Interviewer: The target is a glutaredoxin family protein from Staphylococcaceae: MRLKLLMRNNCKLCDDAMIQLKLALDGFEDVGYESINIDFDDTLQEKYMLRIPVIMHQDKVIQEGIIDFFTIHEYIDGYFTHLGE

The starting binder is a nanobody, numbered sequentially along its chain: EVQLVESGGGVVQPGGSLRLSCAASGFTFDTYMDYWYRQAAGIERELIASIFLSGRIRYVKSVKGRFTISRDNSENTMYLQMNSLRAEDTGLYYCAKLTFEPLGSPSRYRFTKMYWGQGTLVTVSS

This is the structural model for those sequences.
Amino acid sequence: MRLKLLMRNNCKLCDDAMIQLKLALDGFEDVGYESINIDFDDTLQEKYMLRIPVIMHQDKVIQEGIIDFFTIHEYIDGYFTHLGE
Amino acid sequence: EVQLVESGGGVVQPGGSLRLSCAASGFTFDTYMDYWYRQAAGIERELIASIFLSGRIRYVKSVKGRFTISRDNSENTMYLQMNSLRAEDTGLYYCAKLTFEPLGSPSRYRFTKMYWGQGTLVTVSS
Repeated sequence: MRLKLLMRNNCKLCDDAMIQLKLALDGFEDVGYESINIDFDDTLQEKYMLRIPVIMHQDKVIQEGIIDFFTIHEYIDGYFTHLGE
Repeated sequence: EVQLVESGGGVVQPGGSLRLSCAASGFTFDTYMDYWYRQAAGIERELIASIFLSGRIRYVKSVKGRFTISRDNSENTMYLQMNSLRAEDTGLYYCAKLTFEPLGSPSRYRFTKMYWGQGTLVTVSS
């Protein structure tokens, strides 16, 4: 399972989102994330520049704007519970 | 002042058991999670056991079936029972408490702070 954090540099909400995301991943062995700086992709910038930070899984937005630990943690936990882990 | 104090570490032979305790003082938060971490020399600190906000417990694969996390809220104490210890379990063991703030919705909680203990050393050696 690999989550995406859409972000940009010099973004306080993005910095906080990264803290929430990293902590929500902790303790799940098969879960990672990648940060995507939207300023290096014109399509992402156009779509997400007013919405960042955005947490995605596959092509689905899980949460955007103000990111909280519990929403992300419960999404990850639910994903593995649904799959029968 | 919040203080977390681990105890119960020591030297034990492979296959042996230890029970770690984490006593909290000055900790009065209502919404929190309890974690146990360990750190072997030269390695990053590793989360090994958790009690979630729901009360659900999760272990990493390397300790599942051997370690048991629990807590006694009346004594403000968390425990880690460690059985079938192996040499690779050697390290410093830390308890942590994670606090959260609500975001105006019953299902949204933002992590605010992590409180750490000082660590208790566990050595598994023949």

Where do they meet?

Designer: The binder's CDR3 covers target residues Ile66 to Phe69 and the helix bearing Ile19, Gln20 and Leu23. CDR2 faces the target's His73 and Asp77, while the framework meets its Asp26 loop. All structures and binding outcomes here are computed rather than measured.

Interviewer: Does the binder attach better after Ser107Arg?

Designer: Yes, it is predicted to, and Arg107 is carried forward. This CDR3 serine only grazes the target, whereas the longer arginine rests against target Phe70.

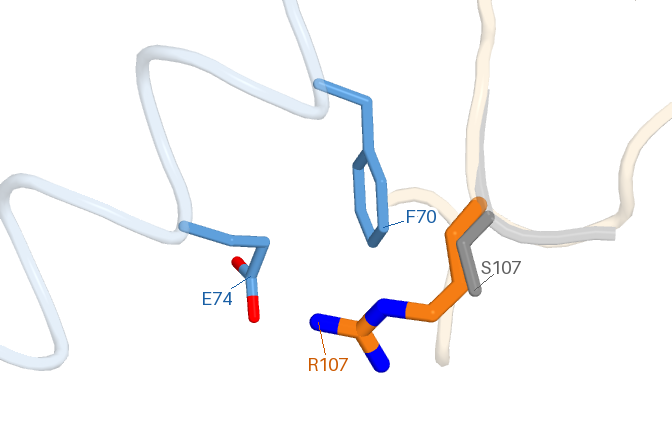
Ser107Arg with target Phe70 and Glu74; the old side chain is gray, the new orange and the target blue. Throughout, dashed lines are the polar contacts of just the one model drawn; the text counts only contacts that most of the models share.

Interviewer: Would Arg108Glu bind more weakly than the best design so far, or more strongly?

Designer: Far more weakly, by prediction. In CDR3, Arg108 hydrogen-bonds to the target's Ile66 backbone and forms a salt bridge with its Asp68. Glutamate probably repels that aspartate, and the candidate has no reliable pose.

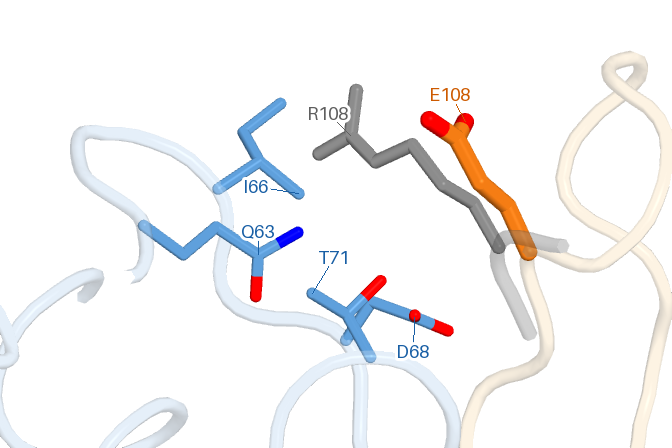
Arg108Glu with target Gln63, Ile66, Asp68 and Thr71.

Interviewer: Does Tyr35His with Phe111Leu at least match the best design so far?

Designer: No, it is predicted to fall far short. Tyr35 in CDR1 only brushes target Phe69, but Phe111 in CDR3 packs against target Ile19 and Leu23. The candidate cannot be placed confidently, and this pair alone cannot tell us which mutation is responsible.

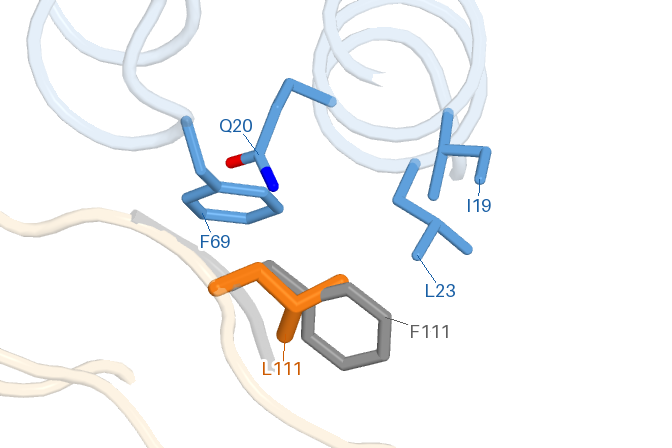
Phe111Leu with target Ile19, Gln20, Leu23 and Phe69.

Interviewer: What's the binding outcome of Arg110Tyr?

Designer: No meaningful shift is predicted, so Arg110 stays. This CDR3 position trades a salt bridge with target Asp16 for packing against target Gln20 and Asp68, and binder Val60 meets target Gly27. The gains may offset the loss.

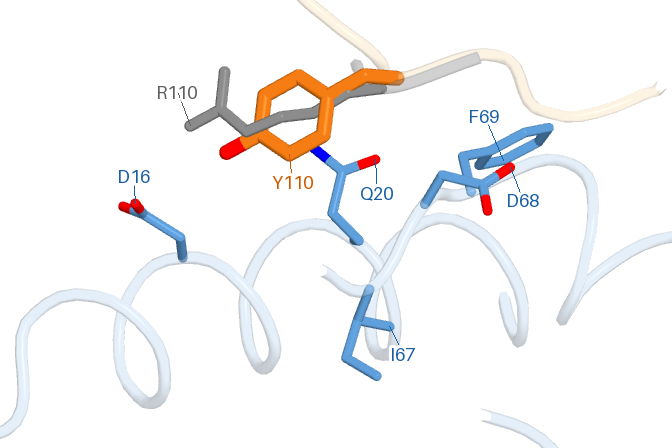
Arg110Tyr with target Asp16, Gln20 and Asp68.

Interviewer: Is Phe100Val likely to harm binding?

Designer: Yes, the predicted harm is large. Phe100 in CDR3 lies against target Phe69. Valine is probably too short to replace that contact between rings, and no dependable pose emerges.

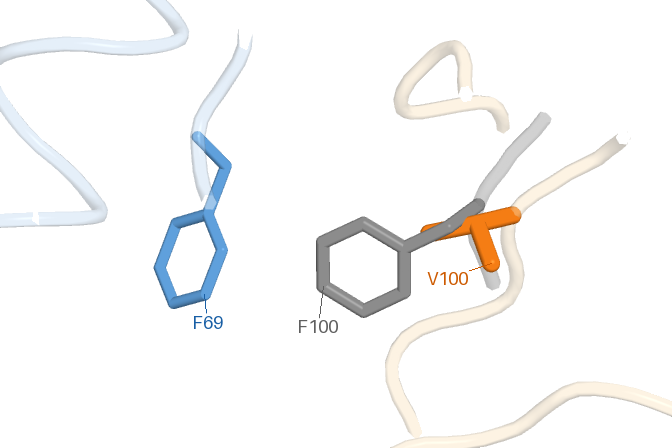
Phe100Val with target Phe69.

Interviewer: Does the binder attach better after Phe52Met and Tyr109Leu?

Designer: Yes, in the prediction, and both are kept. Met52 in CDR2 retains contact with target His73. Leu109 in CDR3 preserves the backbone hydrogen bonds to target Asp68, Phe69 and Phe70, and the packing on Phe70. These unchanged contacts don't explain the gain, and neither mutation can claim it alone.

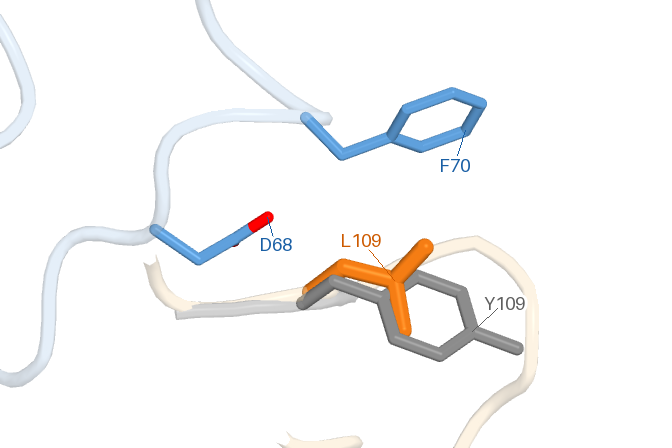
Tyr109Leu with target Asp68 and Phe70.

Interviewer: Would Arg58Lys with Leu109Phe make binding weaker or stronger?

Designer: Much weaker, as modelled. The binder shifts, and its CDR2 residue 58 exchanges target Phe28 and Asp77 for a salt bridge with target Glu85. Binder residue 109 loses its backbone pairing, instead bonding to target Gln20 and touching target Phe69. Framework contacts with the target's Asp26 and Glu29 also disappear. Either mutation could be responsible.

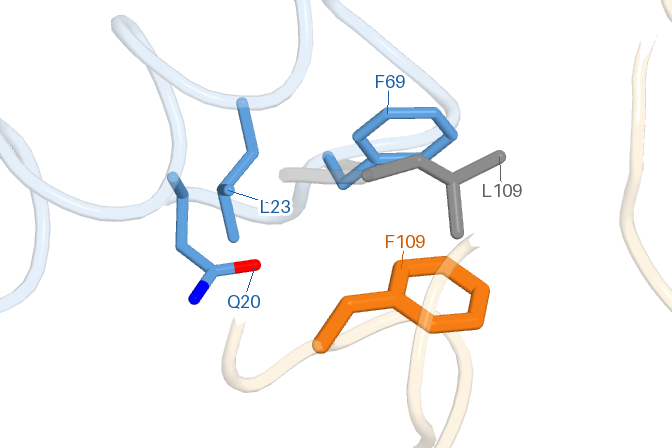
Leu109Phe with target Gln20, Leu23 and Phe69.

Interviewer: Is Leu109Val at least as good as the best design so far?

Designer: No, its predicted binding is far poorer. Again the pose moves and the backbone pairing goes, while binder Phe111 leaves target Ile19. Valine branches close to the backbone, which may disturb an arrangement that both leucine and tyrosine allow.

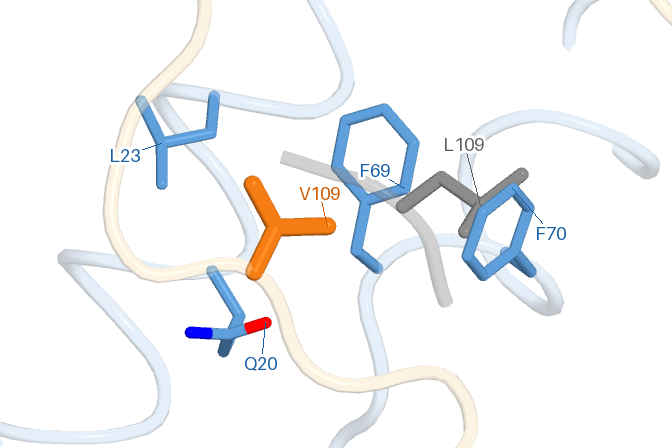
Leu109Val with target Gln20, Leu23, Phe69 and Phe70.

Interviewer: What does Phe111Leu alone do to binding?

Designer: It brings a large predicted reduction, with no trustworthy pose even though binder Tyr35 is intact. Leucine is hydrophobic too, but probably cannot cover target Ile19 and Leu23 as the broad ring does.

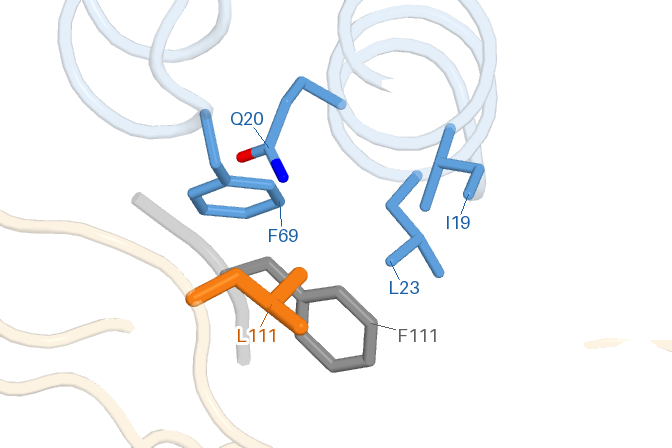
Phe111Leu beside target Ile19, Gln20, Leu23 and Phe69.

Interviewer: Is Leu103Phe likely to be harmful?

Designer: Yes, it is predicted to be very harmful. Leu103 in CDR3 skims target Ile66 and Asp68, whereas phenylalanine packs against that isoleucine. The contacts don't explain the loss.

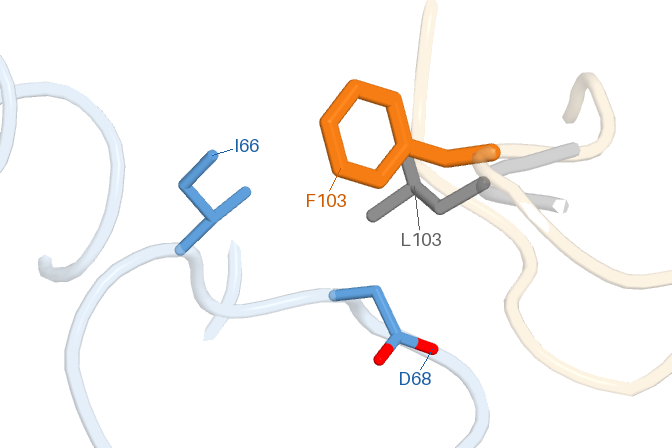
Leu103Phe with target Ile66 and Asp68.

Interviewer: Does Phe100Tyr make the binder attach better?

Designer: No, it is expected to attach far less well, and its placement is uncertain. Tyrosine adds just a hydroxyl to the ring that meets target Phe69. That group may lack room or a hydrogen-bonding partner.

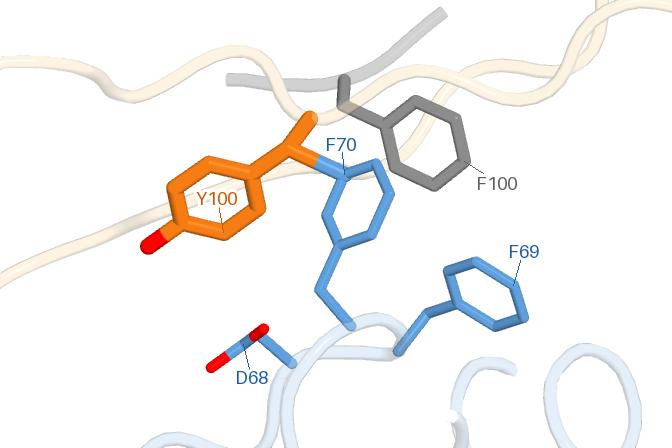
Phe100Tyr with target Asp68, Phe69 and Phe70.

Interviewer: Would the Met52Glu candidate be weaker or stronger?

Designer: Far weaker, according to the prediction. Methionine rests on target His73, while glutamate yields no convincing pose. Its negative charge is probably unwelcome near target Glu74 and Asp77.

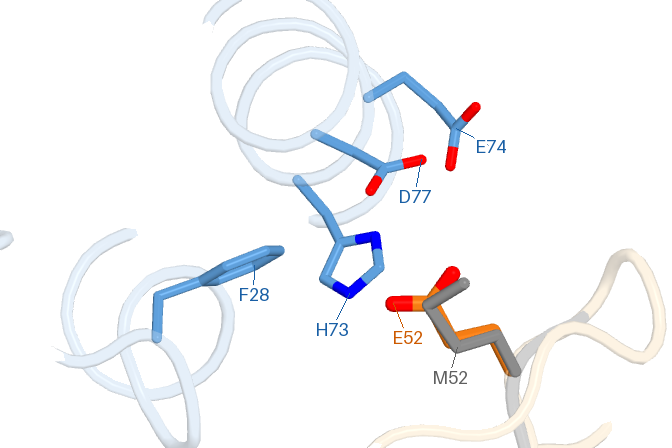
Met52Glu with target Phe28, His73, Glu74 and Asp77.

Interviewer: Does Met52Thr meet the standard of the best design so far?

Designer: Yes, it roughly matches it in predicted binding, though Met52 stays. Threonine still contacts target His73, and binder Leu98 picks up target Leu23. A smaller, uncharged side chain seems acceptable here.

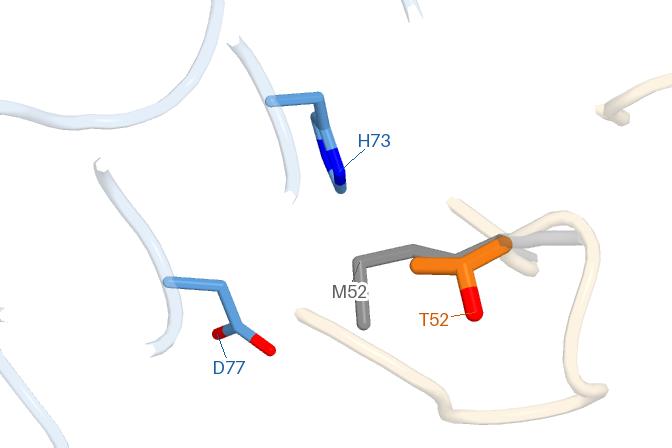
Met52Thr with target His73 and Asp77.

Interviewer: What's the outcome of Leu53Ser?

Designer: A predicted improvement, so Ser53 is carried forward. This CDR2 position gives up target Phe70 and has no lasting contact. Binder Met52 switches from target His73 to Phe70, and binder Arg56 gains a salt bridge with target Glu74. The framework gains contact with target Gly27 but loses a hydrogen bond to target Glu29. The small serine may help by letting its neighbours resettle.

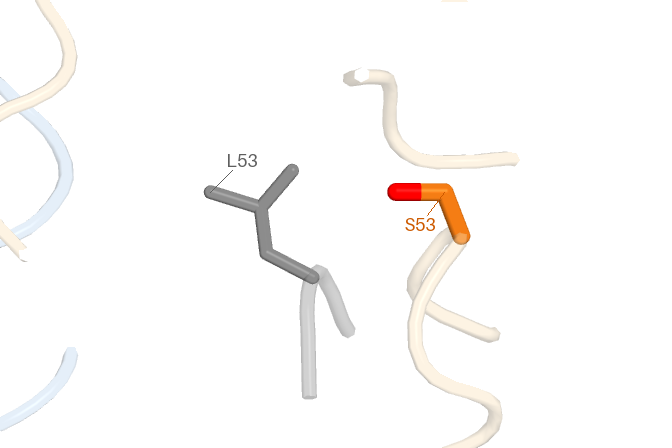
Leu53Ser, with no target residue close enough to draw.

Interviewer: Are Leu98Ala and Phe111Val together likely to hurt?

Designer: Yes, predicted binding drops sharply. In CDR3, Ala98 loses target Leu23. Val111 keeps its backbone bond to target Gln20 and touches the target's Leu23 and Phe69, but misses its Ile19. New packing by binder Tyr37 and Met114 apparently cannot compensate.

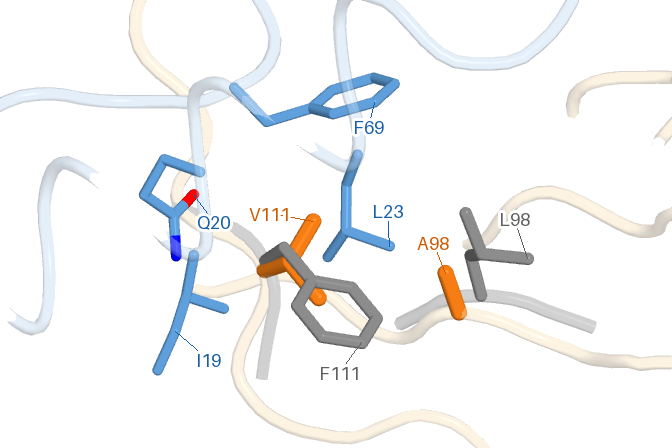
Leu98Ala and Phe111Val with target Ile19, Gln20, Leu23 and Phe69.

Interviewer: Does the binder attach better with Leu98Ala alone?

Designer: No, it is predicted to attach about as before, and Leu98 stays. Alanine hardly reaches target Leu23, while binder Arg107 regains target Phe70. That points to Phe111Val as the likely main cause of the pair's loss.

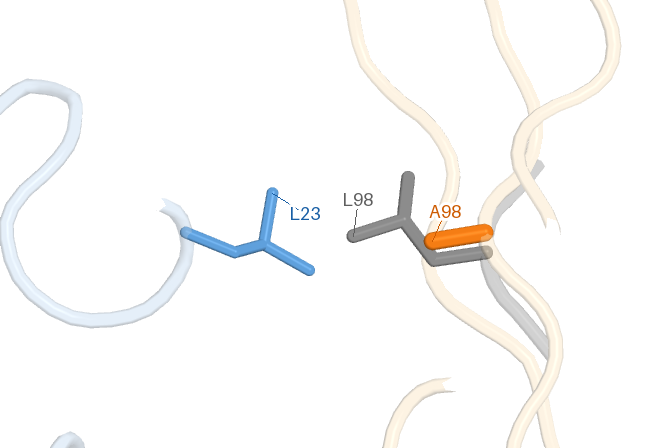
Leu98Ala with target Leu23.

Interviewer: Which design is best overall?

Designer: The one carrying Phe52Met, Leu53Ser, Ser107Arg and Tyr109Leu, predicted to bind far better than the start, with a confidently modelled interface: EVQLVESGGGVVQPGGSLRLSCAASGFTFDTYMDYWYRQAAGIERELIASIMSSGRIRYVKSVKGRFTISRDNSENTMYLQMNSLRAEDTGLYYCAKLTFEPLGSPRRLRFTKMYWGQGTLVTVSS

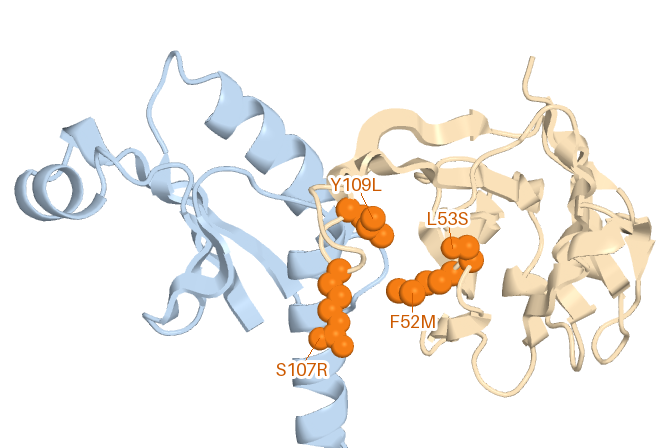
The whole complex, with the target pale blue, the binder pale orange and the mutated side chains as orange spheres.

Interviewer: What does this target want from a binder?

Designer: The predictions favor an interface anchored by CDR3. They prefer phenylalanine at binder position 100 against target Phe69, and at 111 against target Ile19 and Leu23. Binder Arg108 complements target Asp68, while leucine or tyrosine at binder position 109 allows backbone pairing with target Phe69 and Phe70. In CDR2, they favor an uncharged residue at 52 and a small serine at 53. Binder positions 98 and 110 appear more forgiving.

They argue against glutamate at binder positions 52 and 108, smaller side chains at 100 and 111, tyrosine at 100, valine at 109 and phenylalanine at 103.